Researcher: The target is hypoxanthine-guanine phosphoribosyltransferase from a Gammaproteobacteria bacterium: MNIKDALSIHASSTVLFEQQEIDNGIKSLAGIMQPLIEDKFPLVLCVMNGGLYFTGQLVRHWQFPLTLDYVHATRYRLSTLGSDVVWKAYPQNEIKDRHIVVVDDIFDQGYTLQDIKNYCIKQGAKSVTNCFLIRKSHTRKKADIEADYAALECGDLYIYGNGMDYKGHFRNLIDIYAVDDEHNPHS

The starting design is a 65-residue minibinder: MSKEEKFEKRLARQLRRALRARGMSPERARAEAERIAKQVAPLGSGYDLSEDDLREVAEQVAKHF

In silico complex, binder last:
Amino acid sequence: MNIKDALSIHASSTVLFEQQEIDNGIKSLAGIMQPLIEDKFPLVLCVMNGGLYFTGQLVRHWQFPLTLDYVHATRYRLSTLGSDVVWKAYPQNEIKDRHIVVVDDIFDQGYTLQDIKNYCIKQGAKSVTNCFLIRKSHTRKKADIEADYAALECGDLYIYGNGMDYKGHFRNLIDIYAVDDEHNPHS
Amino acid sequence: MSKEEKFEKRLARQLRRALRARGMSPERARAEAERIAKQVAPLGSGYDLSEDDLREVAEQVAKHF
Repeated sequence: MNIKDALSIHASSTVLFEQQEIDNGIKSLAGIMQPLIEDKFPLVLCVMNGGLYFTGQLVRHWQFPLTLDYVHATRYRLSTLGSDVVWKAYPQNEIKDRHIVVVDDIFDQGYTLQDIKNYCIKQGAKSVTNCFLIRKSHTRKKADIEADYAALECGDLYIYGNGMDYKGHFRNLIDIYAVDDEHNPHS
Repeated sequence: MSKEEKFEKRLARQLRRALRARGMSPERARAEAERIAKQVAPLGSGYDLSEDDLREVAEQVAKHF
């Protein structure tokens, strides 16, 4: 994608959430979760790369002991047979007997989350909680799992910004944008 | 004017032209062009884009209206 294409896509996109609304949603979410995890010495797993910006914005509200680590697991979208999750990086901290908090950008179909949860359980996690910057509402096929927490909600839109990408781009934008239907890769 | 403000004005002009060419009223074309140019300028103002480049962007955007 060249710069003219990038500007055209962004020019036709609609602001879905501005920085203030995002910040307020994250602060509220952090407050809700804190009493549940503050005495657990949680292992917080950032799901890369999309979860990076959200995780940083979230954990600064958590002024209690925690370990921050990451995983890199991505669903292979060309498969028609369901969830093929590819692992590029595993946690560097031991999972056994830990309270795990999985943090990612979007809850859409849940396949990546399901695979990460299954991995943590297999490794002996004491508990696994998840949270997302955004939960999408839609009727498409989903894994048998739900988001435990989300800072924001939206419909079935293709979104980018605040860590979320459009074809690898725009993760760094402050606001969250919805892509116009013409540029939506699923329409 | 800042580099970003100059870019914004250049893009807004091209957007107004493209939107008017597709039948949009002068008042609506100005409002949409200003809104869109303001959204795009932070991303694009660091590039040495020609008027032809900005026209191409504006024409692609106008197709959505």

Where does it sit?

Modeller: Its second and third helices lie against the target's N-terminal helix, around Ile3, Lys4, Leu7, His10 and Ala11, and reach C-terminal target residues between Phe170 and His183. All structures and changes in binding here are predictions, not measurements.

Researcher: With the starting design as the current lead, what does Gln39Ile/Val40Met/Tyr47Phe/Glu56Tyr do?

Modeller: Binder Gln39 hydrogen-bonds to the target backbone at His10 and Ser13. Val40 rests on target Leu7 and Ala11, Tyr47 on target Ile3, and Glu56 pairs with target Lys4. Predicted affinity decreases sharply. No reliable pose emerges, but isoleucine cannot make those side-chain hydrogen bonds, nor tyrosine the salt bridge, which may contribute.

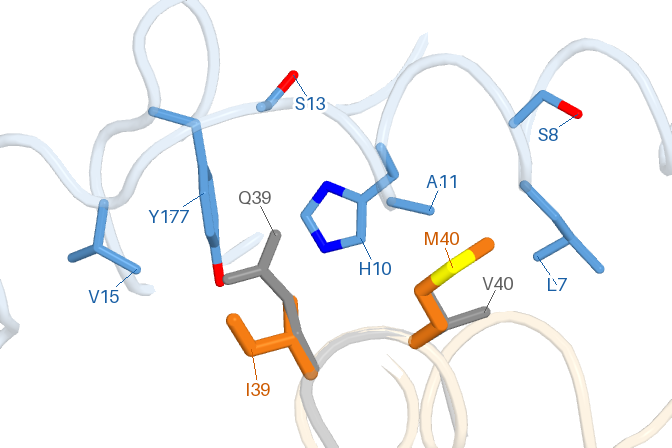
Gln39Ile/Val40Met overlaid on the earlier pose near target Leu7, His10 and Ser13, with old side chains gray, new ones orange and target residues blue. The close-ups each come from a single predicted structure, whose polar contacts are dashed; the text counts only contacts that most of the models share.

Researcher: And Leu43Asn/Glu56Asp/Val57Ile/His64Val?

Modeller: Besides Glu56, this changes Leu43, against target His10, Phe170 and Leu173; Val57, against target Lys4 and Leu7; and His64, hydrogen-bonded to target Asp180, Glu182 and His183. It is a far poorer predicted binder, with uncertain placement. Making a greasy contact polar and a polar contact greasy could both hurt.

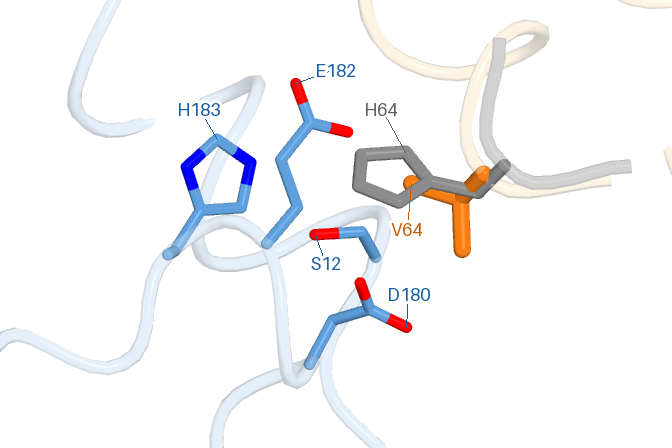
His64Val overlaid on the earlier pose near target Asp180, Glu182 and His183.

Researcher: What about Ile36Leu/Leu43Phe?

Modeller: Binder Ile36 touches target Ala11, while Leu43 meets the patch around target Phe170. The pair is predicted to be very harmful. Both positions stay hydrophobic, and without a dependable structure the cause is unclear.

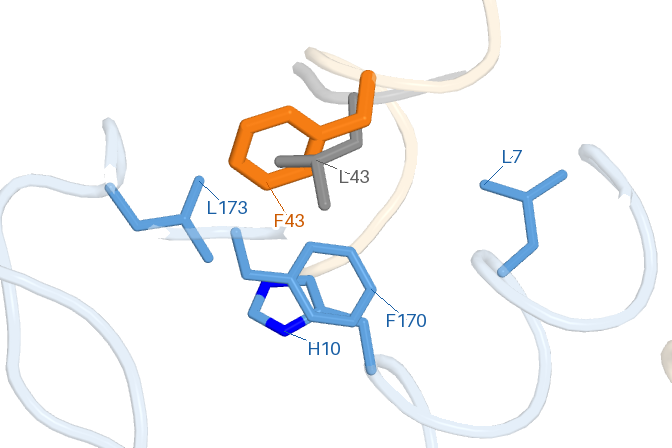
Leu43Phe beside target Leu7, His10, Phe170 and Leu173.

Researcher: How does Gln39Arg/His64Glu fare?

Modeller: Both original residues hydrogen-bond to the target. The variant is predicted to bind more weakly. Its geometry is unresolved, though glutamate might be repelled by target Asp180 and Glu182.

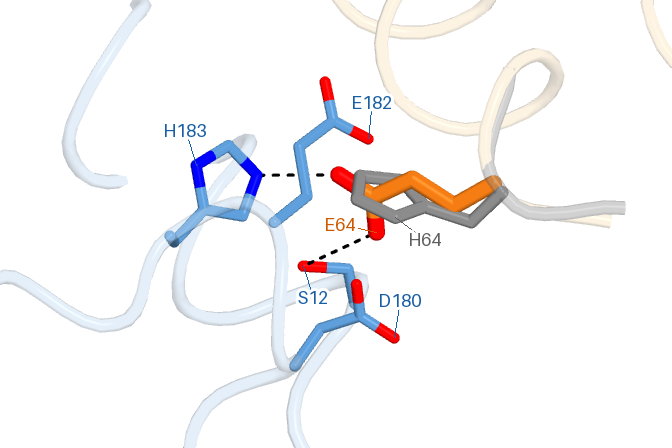
His64Glu beside target Asp180, Glu182 and His183.

Researcher: And Phe7Tyr/Val61Leu?

Modeller: Binder Phe7, in the first helix, only grazes target Leu7, and Val61 brushes target Ser8 and Ala11. Predicted affinity decreases greatly, and no convincing pose remains. Such faint contacts don't explain the loss.

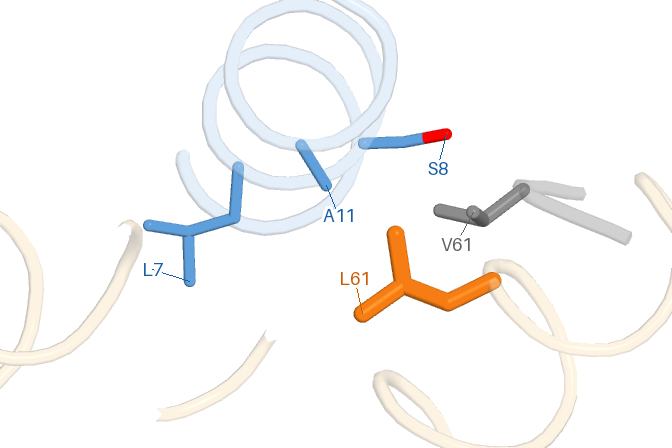
Val61Leu beside target Leu7, Ser8 and Ala11.

Researcher: What happens with Val40Ala/Glu56Asn?

Modeller: Val40 covers target Leu7 and Ala11, and Glu56 forms a salt bridge with target Lys4. These mutations are predicted to weaken binding. The new contacts are uncertain, but less hydrophobic surface or the missing charge could be responsible.

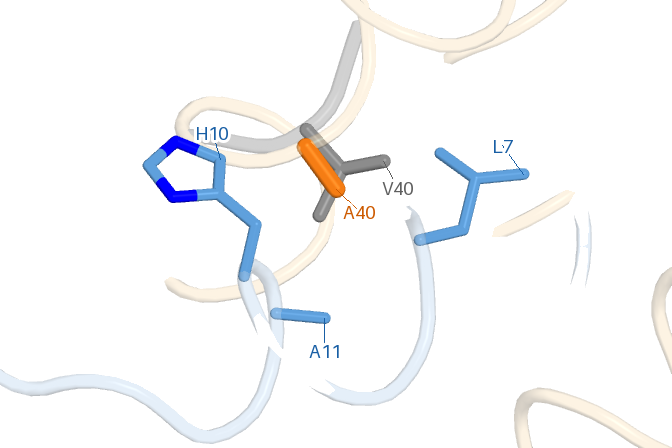
Val40Ala beside target Leu7, His10 and Ala11.

Researcher: What about Ile36Phe/Gly44Tyr?

Modeller: In the binder's second helix, Ile36 meets target Ala11 and Gly44 just reaches target Leu7. This is a much poorer predicted binder, without a trustworthy pose. Two added rings may crowd the helices.

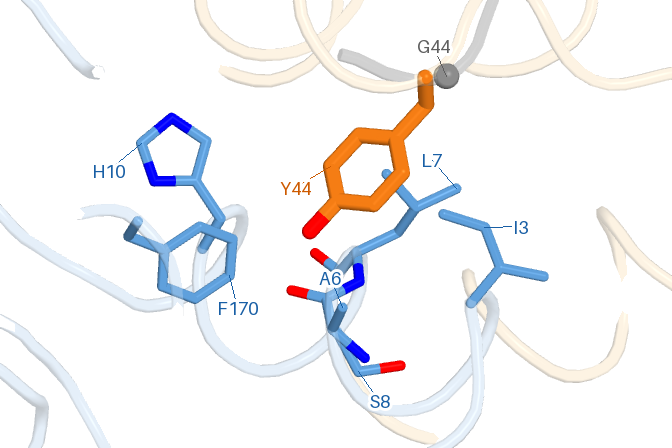
Gly44Tyr overlaid on the earlier pose near target Ile3, Leu7 and Phe170.

Researcher: And Asp53Glu/His64Gln?

Modeller: Binder Asp53 also pairs with target Lys4, while His64 engages target Asp180, Glu182 and His183. The change is predicted to be harmful. Placement is unclear, though altered side-chain reach might disturb either polar contact.

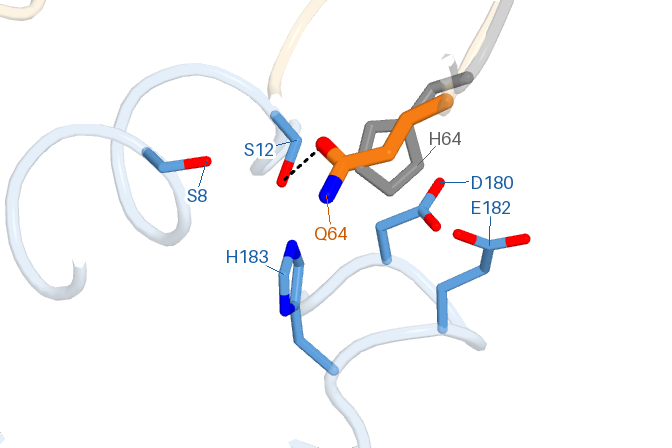
His64Gln beside target Ser12, Asp180, Glu182 and His183.

Researcher: What does Ile36Asn/Gln39Ala do?

Modeller: Ile36 covers target Ala11, and Gln39 bonds to the target backbone while leaning on target Tyr177. The variant is predicted to bind far more weakly and cannot be placed reliably. Losing hydrophobic packing, hydrogen bonds or both is a plausible cause. The starting design remains the current lead.

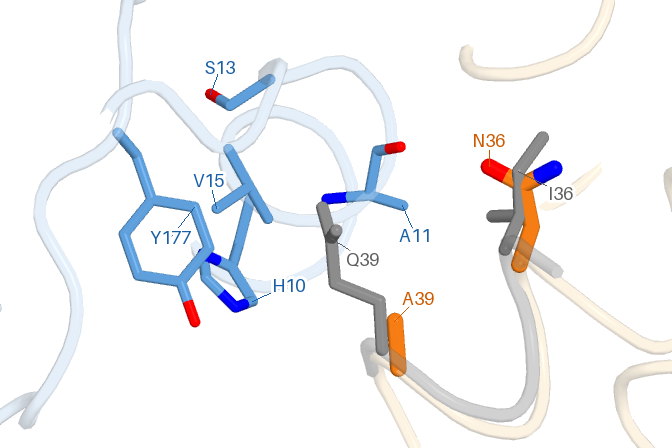
Ile36Asn/Gln39Ala beside target His10, Ala11, Ser13 and Tyr177.

Researcher: How about Gln60Asp/His64Arg?

Modeller: Binder Gln60 skims target Ser8, a helical turn from His64 and its hydrogen bonds. Predicted affinity increases, making this the current lead. Arg64 forms a salt bridge with target Asp180 and keeps a hydrogen bond to target His183. Asp60 lightly touches target Ser8 and His183, while Leu43 loses target Leu173. The new charge pair may help, although neither mutation is isolated.

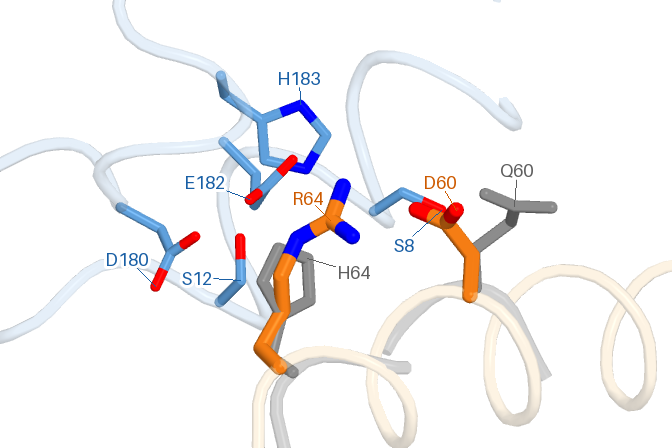
Gln60Asp/His64Arg beside target Ser8, Asp180, Glu182 and His183.

Researcher: From there, what about Leu43Ile/Glu56Arg/Val57Leu/Arg64Gln?

Modeller: Leu43 touches target His10 and Phe170, Val57 touches target Lys4 and Leu7, and binder Glu56 and Arg64 make salt bridges. The combination is predicted to weaken binding. Ile43 trades target Phe170 for Leu7, and Leu57 trades target Lys4 for Ser8. Arg56 finds no lasting partner, and Gln64 hydrogen-bonds to target Glu182. The lost salt bridges and shifted packing may share the blame.

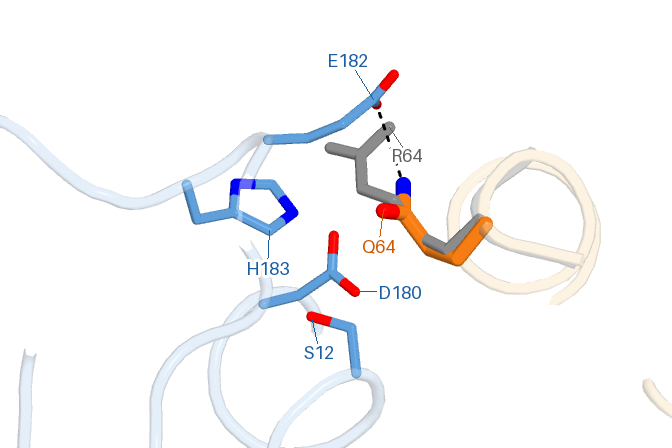
Arg64Gln beside target Asp180, Glu182 and His183.

Researcher: And Gln39Arg/Asp53Glu/Asp60Glu/Arg64Ser?

Modeller: Gln39 holds the target backbone, Asp53 pairs with target Lys4, Asp60 grazes target Ser8 and His183, and Arg64 pairs with target Asp180. Predicted affinity decreases. Arg39 keeps the backbone bonds but leaves target Tyr177, and Glu60 packs more closely. Glu53 and Ser64 still reach their partners, but without salt bridges, which might outweigh that packing.

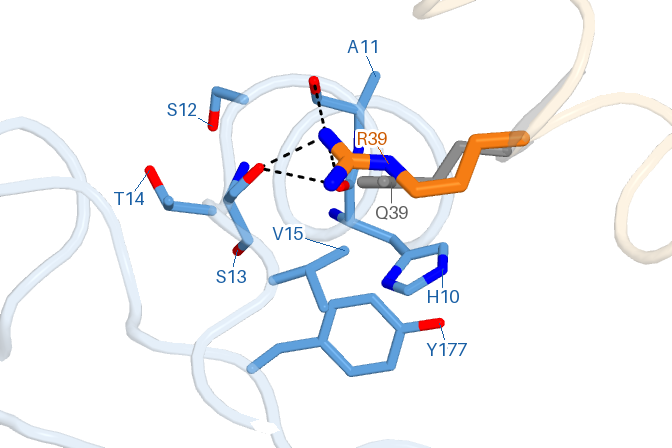
Gln39Arg beside target His10, Ser13 and Tyr177.

Researcher: What happens with Leu11Phe/Leu43Phe/Tyr47Phe/Arg64Ser?

Modeller: Binder Leu11 has no persistent target contact. Leu43 meets target His10 and Phe170, Tyr47 target Ile3, and Arg64 target Asp180. This is a better predicted binder and becomes the current lead.

Phe11 reaches target Ala11, and Phe43 spreads across target Ala6, Leu7, His10, Phe170 and Leu173. Phe47 stays on target Ile3, joined by binder Leu49, and Ser64 hydrogen-bonds to target Asp180. Binder Phe7 settles onto target Leu7, while Val40 shifts from there to target His10. Broader hydrophobic packing probably explains the gain. The earlier loss with Phe43 may therefore reflect Ile36Leu or other differences in the surrounding sequence.

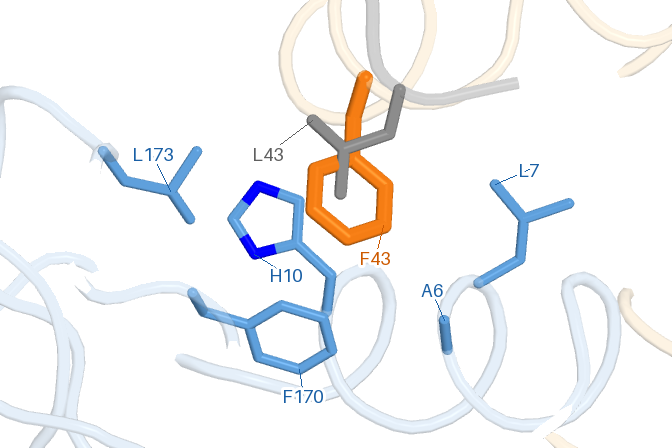
Leu43Phe beside target Ala6, Leu7, His10, Phe170 and Leu173.

Researcher: On that design, what does Gln39Arg/Ser64Lys do?

Modeller: Gln39 bonds to the backbone of target His10 and Ser13, and Ser64 to target Asp180. The variant is predicted to bind more tightly and takes over as the current lead. Arg39 adds a bond to the backbone of target Ala11, this time retaining target Tyr177. Lys64 lies against target Asp180 and hydrogen-bonds to target Thr14 and the backbone of target Ser12. Val40 regains target Leu7, and Val57 adds target Ser8. The richer hydrogen bonding plausibly helps, but Arg39 also appears in poorer variants, so context seems important.

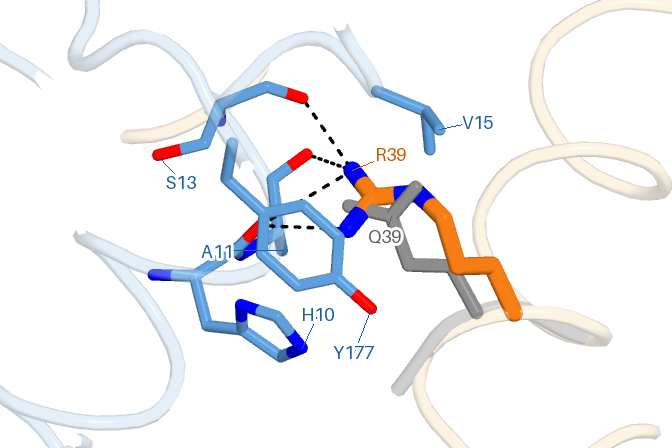
Gln39Arg beside target His10, Ala11, Ser13 and Tyr177.

Researcher: And Phe43Gly/Glu56Gln?

Modeller: Phe43 covers the patch around target Leu7 and Phe170, and Glu56 pairs with target Lys4. Predicted affinity decreases steeply, leaving no credible pose. Removing the ring probably empties that patch, glycine may loosen the helix, and glutamine lacks the charge for a salt bridge.

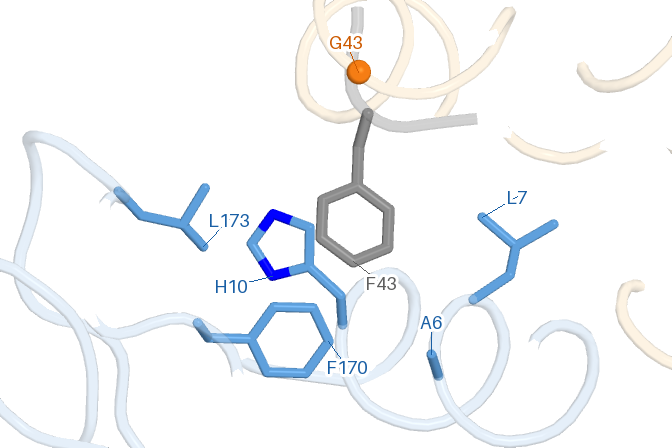
Phe43Gly beside target Ala6, Leu7, His10, Phe170 and Leu173.

Researcher: Which design is best overall?

Modeller: The one carrying Leu11Phe/Gln39Arg/Leu43Phe/Tyr47Phe/Gln60Asp/His64Lys. It is a far better predicted binder than the start, with a confidently modelled interface: MSKEEKFEKRFARQLRRALRARGMSPERARAEAERIAKRVAPFGSGFDLSEDDLREVAEDVAKKF

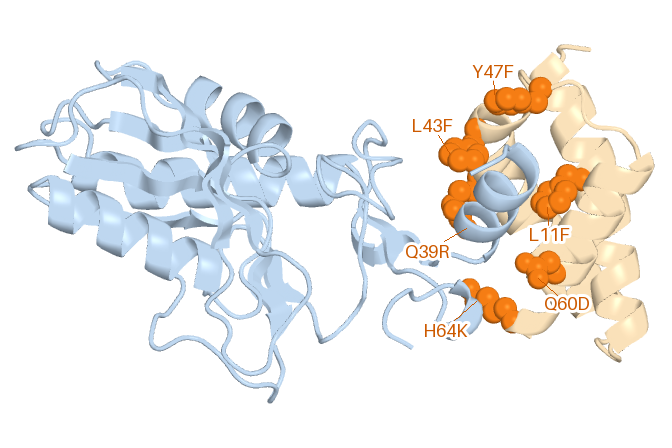
The final complex, with the target pale blue, the binder pale orange and side chains that differ from the start as orange spheres.

Researcher: What does this target want from a binder?

Modeller: The predictions favor a hydrophobic face along the target's N-terminal helix. Binder Phe43 links that helix to target Phe170 and Leu173. Binder Phe7, Phe11, Ile36, Val40, Val57 and Val61 cover target Leu7 and Ala11, while binder Phe47 and Leu49 cover target Ile3.

Around that face, they favor binder Asp53 and Glu56 against target Lys4, a long hydrogen-bond donor at 39 facing the target backbone, and a donor such as lysine at 64 near target Asp180. Binder Asp60 ends up hydrogen-bonded to target Ser8 and His183, though close to the like charge of target Glu182.

They disfavor variants that strip hydrophobic bulk from binder positions 40 or 43, replace Ile36, Asp53 or Glu56, put a large ring at 44, or place valine or glutamate at 64. Because every variant combines mutations, each single-position preference remains an inference.